User: The target is a bacterial BrnT family toxin: MENGNTTQRLFEWDYEKEQRNMKIHKISFETARLVFNDNNRIELFDINHSGAEDRIITIGKVDKVLFVVYTERGEKTRIISARAATKAERRLYGNSYIGFTW
The starting minibinder is: QSHLSNEERRRLRDKVLKAAMIELKKLFLKLKKKEGPDVKKTKAYKKFTKKNSKKYHKKYGMTADYFLFMNRIVTN

Backbone model:
């Protein structure tokens, strides 16, 4: 389901998956998509759940820190799941700048 | 590097991180093949995490906290 066109990133998701996610985690995918506005979000490749499509974990702040799983499908970002970040994940986010030497 | 946009810096970081995760997964699968399904309970696994935390800090500047999170994802 497409939830409208933003100026930069387009989103889709499965309605039934969103409904299950809401029941379990109390997070809508409308809220979850806002994580992509956080320029400080962490992204990790979900190596154990990626197959034909890469799944990506992002940890970022909306009103609170969220853990969101997504994949890219053509021009759209498909949100797969979303939940509140754990205490450890919030701590990682707060301290998480990777100091790569460039 | 100061001339890269935030998005460009993120993309570069993500490529490096993805390569590191793939490498670590291969190393973990070799260890698991040697140690069996309870590999995470072994002393060999403790040595594996300590060694690779140091390696990825040296190679990529990865913090210990970030390595632990990445390693949990890779080895789950």
């Amino acid at each position: 389901m497409e939830n409208g066109n933003t100026t930069q990133r387009l989103f889709e998701w499965d309605y039934e998956k969103e409904q299950r996610n809401m029941k379990i985690h109390k997070i809508s995918f409308e809220t979850a998509r806002l994580v992509f506005n956080d320029n400080n979000r962490i992204e990790l490749f979900d190596i154990n759940h990626s197959g034909a499509e890469d799944r990506i974990i992002t940890i970022g702040k909306v009103d609170k820190v969220l853990f969101v799983v997504y994949t890219e499908r053509g021009e759209k970002t498909r949100i797969i799941s979303a939940r509140a970040a754990t205490k450890a994940e919030r701590r990682l986010y707060g301290n998480s700048y990777i100091g790569f030497t460039w | 590097q100061s001339h890269l946009s935030n998005e460009e810096r993120r993309r570069l970081r993500d490529k490096v991180l993805k390569a590191a995760m793939i490498e670590l997964k291969k190393l973990f699968l070799k260890l698991k093949k040697k140690e069996g399904p309870d590999v995470k309970k072994t002393k060999a696994y403790k040595k594996f995490t300590k060694k690779n935390s140091k390696k990825y800090h040296k190679k990529y500047g990865m913090t210990a906290d970030y390595f632990l999170f990445m390693n949990r994802i890779v080895t789950n």

Advisor: Every structure and change in binding described here is a computed prediction, not a measurement.

User: Does the binder mutation Phe69→Val increase binding, decrease it or leave it unchanged?

Advisor: Predicted binding is essentially unchanged, so the start remains the incumbent. In helix 3, Phe69 rests against target Leu44, Ile59, Phe67 and Leu92. The smaller valine reaches only target Glu89 and Leu92, and binder Arg72 loses its salt bridge to Glu89. New contacts from binder residues 60 to 62 to the target's tail may compensate.

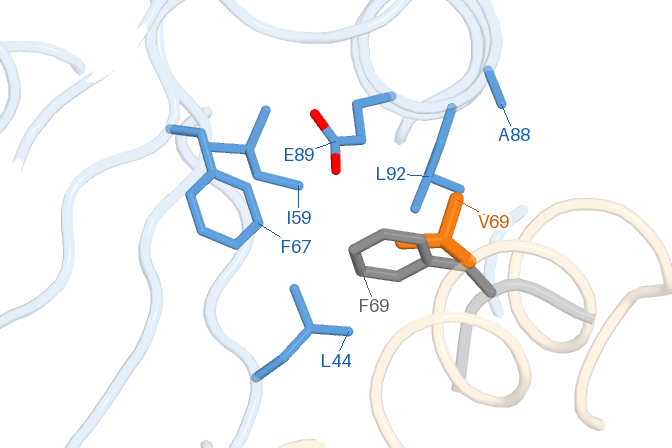
Phe69→Val near target Leu44, Ile59, Phe67 and Leu92, with the old side chain gray, the new one orange and target residues blue. Here and below, any dashes link polar atoms that lie close in one sampled model; some don't hold up in repeat predictions, and the text doesn't count them.

User: Is binding diminished in the Gly61→His design?

Advisor: No, it is predicted to hold level. This loop glycine only grazes target Gly99, whereas histidine lies against target Thr101 and Trp102 and forms a backbone hydrogen bond with Thr101. Losses elsewhere, including binder Arg13's contact with target Ile98, may cancel that out.

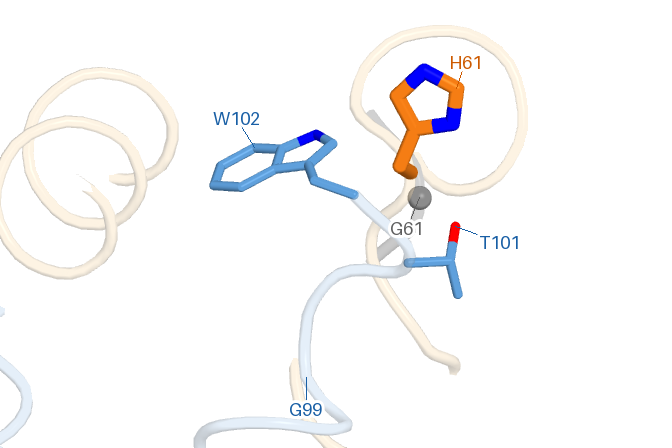
Gly61→His beside target Gly99, Thr101 and Trp102.

User: I'm deciding whether to order Thr75→Gln. Does it bind better or worse than the incumbent?

Advisor: Neither; the prediction is about the same. At the end of helix 3, both threonine and glutamine merely brush target Asn48, so the longer polar side chain seems to find nothing to hold.

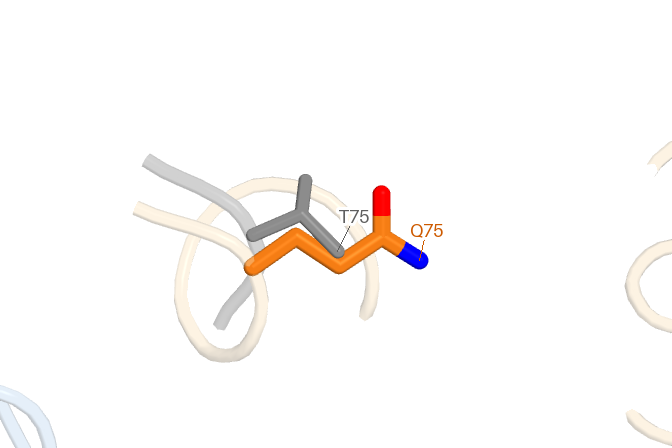
Thr75→Gln, with no target residue near enough to draw.

User: Assuming Met21→Ser were built, would it beat the incumbent?

Advisor: Most likely, yes, by a large predicted margin, and it becomes the incumbent. In helix 1, methionine touches target Leu44 and Phe45, while serine keeps only Phe45. Binder Arg13, Tyr60 and Gly61 gain hydrogen bonds to target Thr101 or Trp102. Removing bulk may let the binder settle more comfortably, but the contacts leave the size of the gain unexplained, since similar tail bonds appear in earlier designs without benefit.

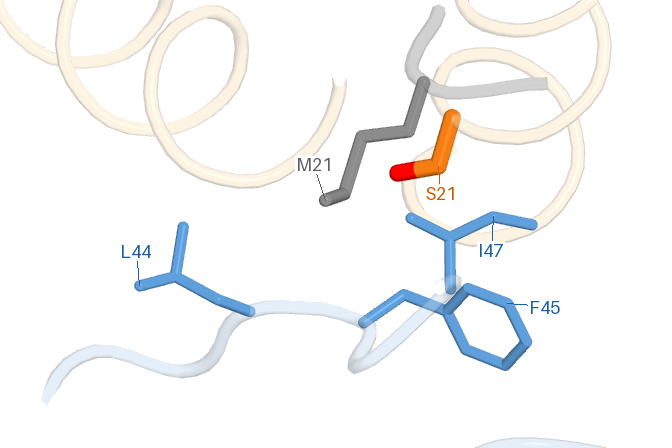
Met21→Ser beside target Leu44, Phe45 and Ile47.

User: If Asp14→Leu were added, would the binder lose grip?

Advisor: No, its modelled grip tightens, and Leu14 is carried forward with Ser21. The helix 1 aspartate puts a negative charge near target Glu43. Leucine instead packs against Glu43 and target Ile56, so the gain plausibly comes from relieving repulsion and adding nonpolar contact.

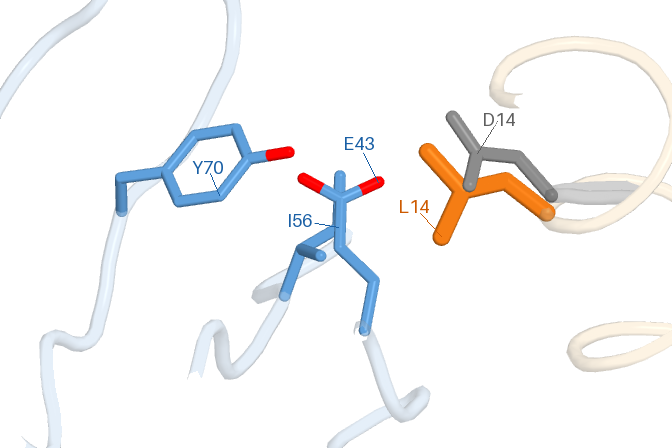
Asp14→Leu with target Glu43, Ile56 and Tyr70.

User: How would you classify the effect of Asn76→Ala on binding?

Advisor: About unchanged, by prediction. The binder's last residue hardly meets target Asn48 in either form, so its amide appears dispensable.

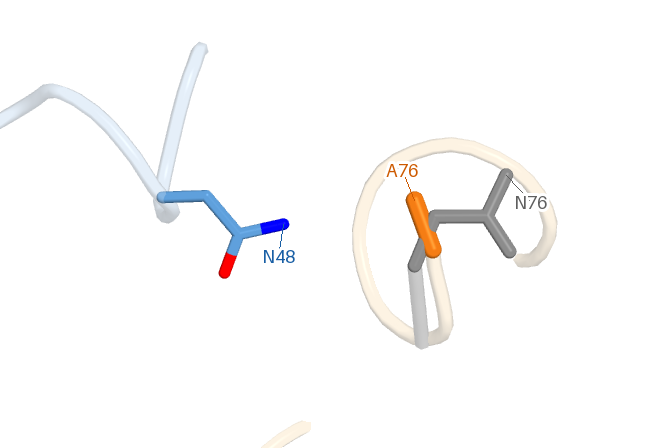
Asn76→Ala next to target Asn48.

User: Does Val16→Trp diminish binding?

Advisor: No, computed binding stays about level. Valine in helix 1 already touches target Phe100, and tryptophan extends to target Trp102. However, binder Arg13 loses its hydrogen bond to the Trp102 backbone, which may offset the added aromatic packing. Val16 stays.

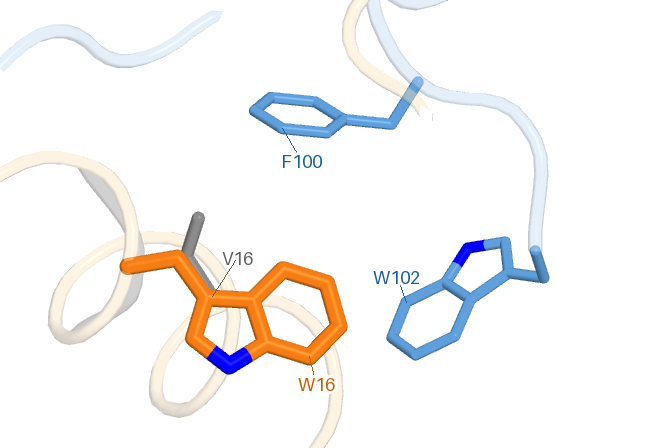
Val16→Trp with target Phe100 and Trp102.

User: If I order Leu17→Tyr, should I expect better or worse binding?

Advisor: Neither; expect about the same. This helix 1 position gives up target Phe100 for Leu44 and Phe45, while binder Tyr66 loses a hydrogen bond to the backbone of target Glu43. It looks like an even trade, and the incumbent stands.

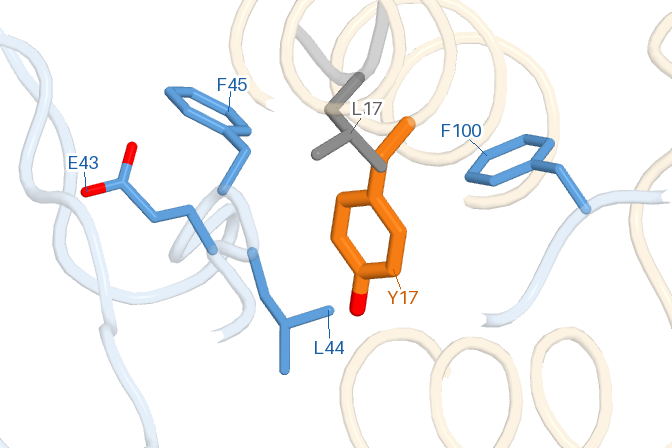
Leu17→Tyr among target Glu43, Leu44, Phe45 and Phe100.

User: Would a design with Glu7→Asp outdo the incumbent?

Advisor: Probably not; they are predicted to be even. Glutamate in helix 1 forms salt bridges with target Arg9 and Arg41, and the shorter aspartate makes no lasting contact. Those bridges apparently contribute little, perhaps because water competes for the charges.

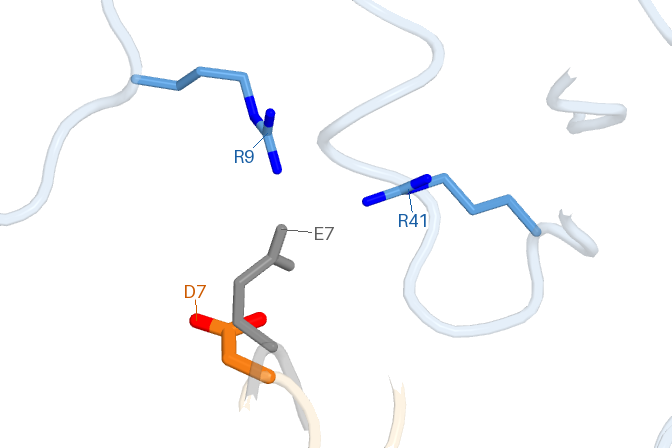
Glu7→Asp with target Arg9 and Arg41.

User: Would Ile73→Met loosen the binder's grip?

Advisor: No, the modelled grip stays much the same. Both helix 3 residues touch target Leu44 and hydrogen-bond through their backbone to target Asn48. Methionine also reaches target Ile57, but either hydrophobic side chain seems adequate, and Ile73 stays.

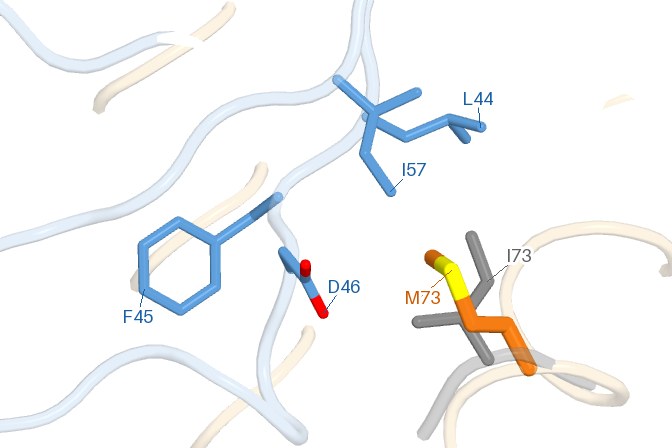
Ile73→Met near target Leu44 and Ile57.

User: Is binding increased, decreased or unchanged by Arg9→Val in the binder?

Advisor: Effectively unchanged in the prediction. Arginine in helix 1 only skims target Trp102. Valine sits against that ring, but the small nonpolar contact is apparently too little to matter.

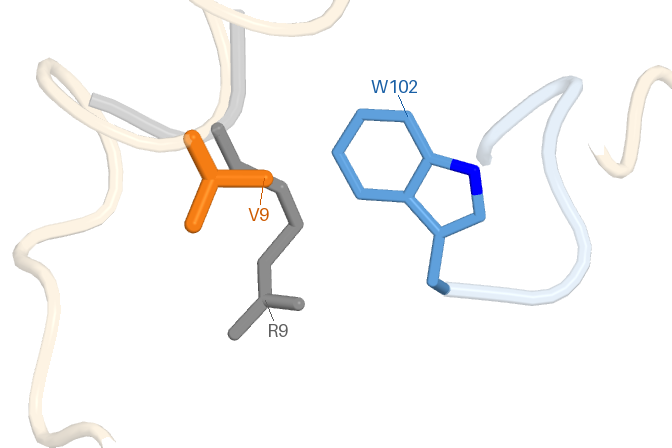
Binder Arg9→Val beside target Trp102.

User: Is binding weakened in the Leu17→Lys design?

Advisor: No, it is predicted to match the incumbent. Lysine keeps leucine's contact with target Phe100, lies along target Glu43 and hydrogen-bonds to its backbone. The cost of drawing a charge partly out of water may absorb any benefit, and Leu17 stays.

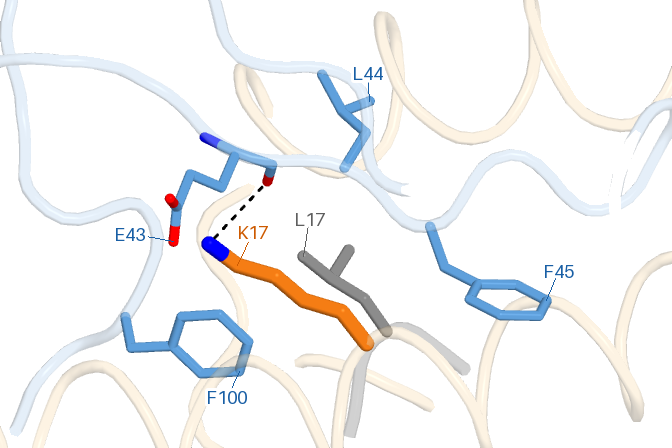
Leu17→Lys near target Glu43 and Phe100.

User: I'm considering ordering Arg10→Phe. Is it a better or worse binder?

Advisor: Neither, as computed. Arginine in helix 1 hydrogen-bonds to the backbones of target Asn39 and Arg41, but sits near the latter's positive charge. Phenylalanine gives up those bonds and covers target Asn39, Arg41 and Glu43. Packing and reduced repulsion may make up the difference. Arg10 stays.

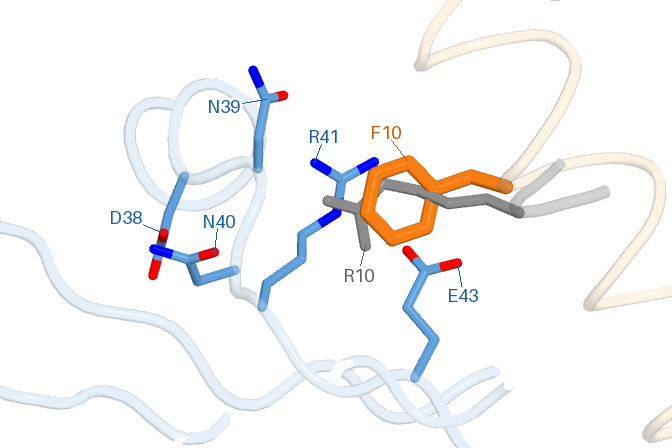
Arg10→Phe with target Asn39, Arg41 and Glu43.

User: Suppose Phe69→Val were built on the present incumbent. Would it come out ahead?

Advisor: Most likely, yes; predicted binding is far better, and Val69 is kept. Phenylalanine here touches target Leu44, Ile59, Glu89 and Leu92, and valine swaps Ile59 for Ala88. Elsewhere, binder Asn6 gains a hydrogen bond to the backbone of target Asn39, and binder Ser21 reaches target Ile47.

The same mutation is neutral in the starting design, where valine misses target Leu44. With Ser21 and Leu14 present, the smaller side chain may allow a better overall fit, though which of them enables this is not isolated.

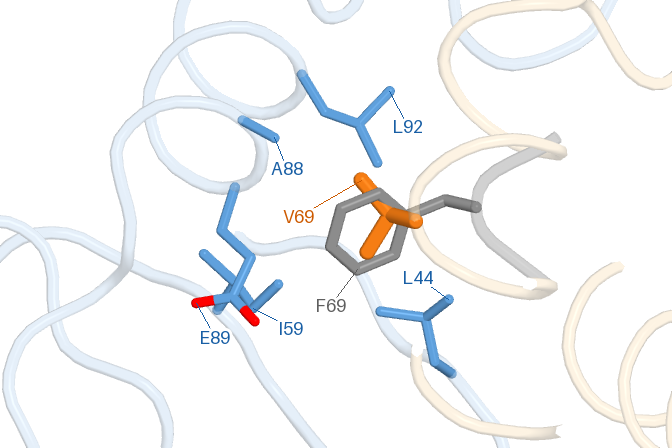
Phe69→Val among target Leu44, Ile59, Ala88, Glu89 and Leu92.

User: If Arg72→Val were made, would it lose grip?

Advisor: Yes, its predicted grip loosens, so Arg72 stays. The helix 3 arginine only grazes target Ala88, and valine has no stable contact, which hardly explains the drop. A longer-range attraction to target Glu89 is one possible loss.

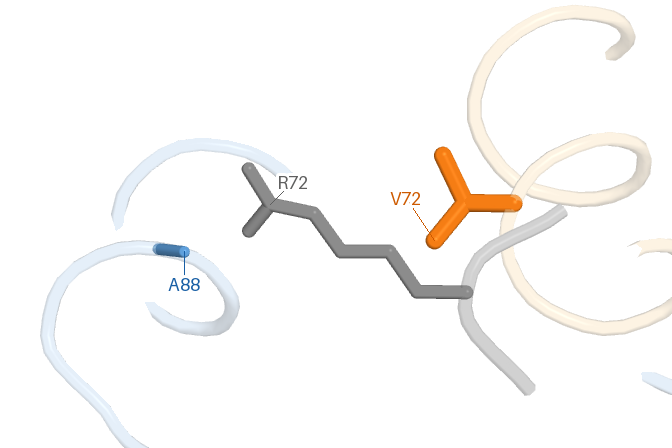
Arg72→Val near target Ala88.

User: How would you classify Arg10→Lys?

Advisor: Predicted binding decreases, and the incumbent stands. Lysine keeps the hydrogen bond to target Asn39 and the like charge near target Arg41, but loses the bond to Arg41's backbone and the packing against Arg41 and Glu43. Since phenylalanine is tolerated in the previous incumbent, a broad, flat group may matter more here than positive charge.

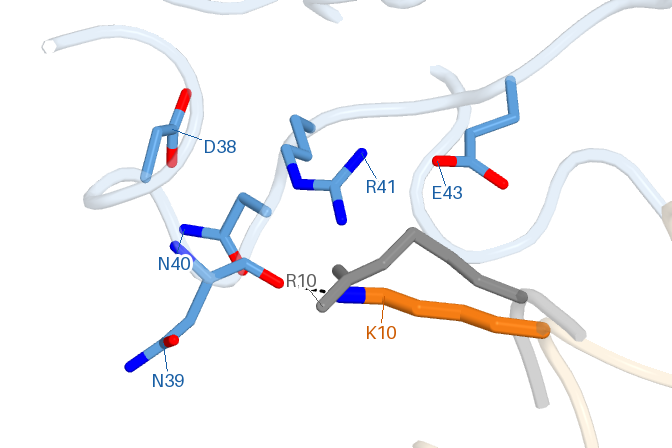
Arg10→Lys with target Asn39, Arg41 and Glu43.

User: Is binding diminished by Leu14→Tyr?

Advisor: No, it is expected to stay about the same. Leucine touches target Ile56; tyrosine adds target Leu44 and Phe45 and a hydrogen bond to target Asp54. Both avoid aspartate's charge and reach Ile56, which may be all this position needs. Leu14 stays.

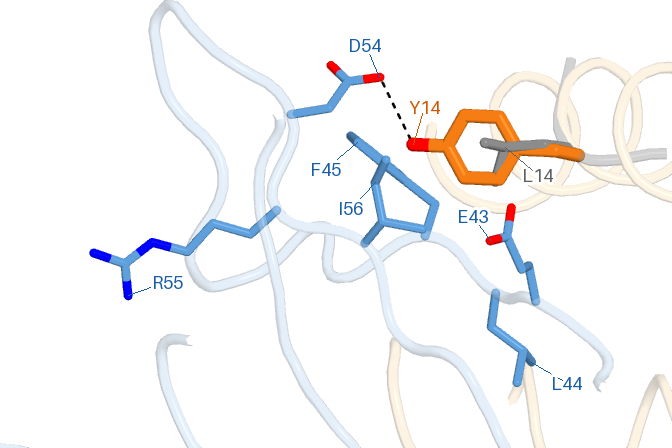
Leu14→Tyr among target Leu44, Phe45, Asp54 and Ile56.

User: Which design is best overall?

Advisor: The one combining Asp14→Leu, Met21→Ser and Phe69→Val. It is predicted to bind far better than the start, with a confidently modelled interface.

Its sequence is: QSHLSNEERRRLRLKVLKAASIELKKLFLKLKKKEGPDVKKTKAYKKFTKKNSKKYHKKYGMTADYFLVMNRIVTN

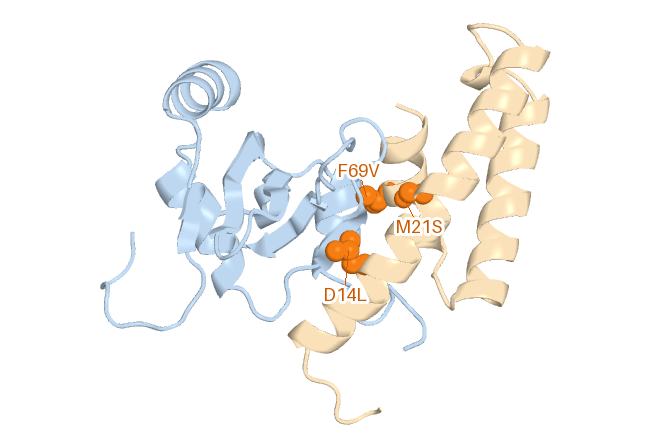
The whole complex, with the target pale blue, the binder pale orange, and binder Leu14, Ser21 and Val69 as orange spheres.

User: What does this target want from a binder?

Advisor: The predictions favor modestly sized side chains around the target's nonpolar stretch from Leu44 to Ile47. That means a small residue at binder position 21 and an uncharged packing residue, leucine or tyrosine, at 14 against target Ile56. With Ser21 and Leu14 in place, they favor valine at 69, between target Leu44 and the helix bearing Ala88 and Leu92.

Around these, binder Tyr66, Ile73 and Val74 supply hydrophobic contact, Lys18 pairs with target Asp54, and Lys25 hydrogen-bonds to target Asn48. Binder Arg13, Val16, Leu17 and residues 60 to 63 hold the target's tail, from Ile98 to Trp102. Binder position 10 suits arginine, with phenylalanine a possible alternative.

The predictions argue against aspartate at binder position 14, methionine at 21, lysine at 10 and valine in place of Arg72. Larger side chains at 16, 17 or 61 add or exchange contacts without improving predicted binding.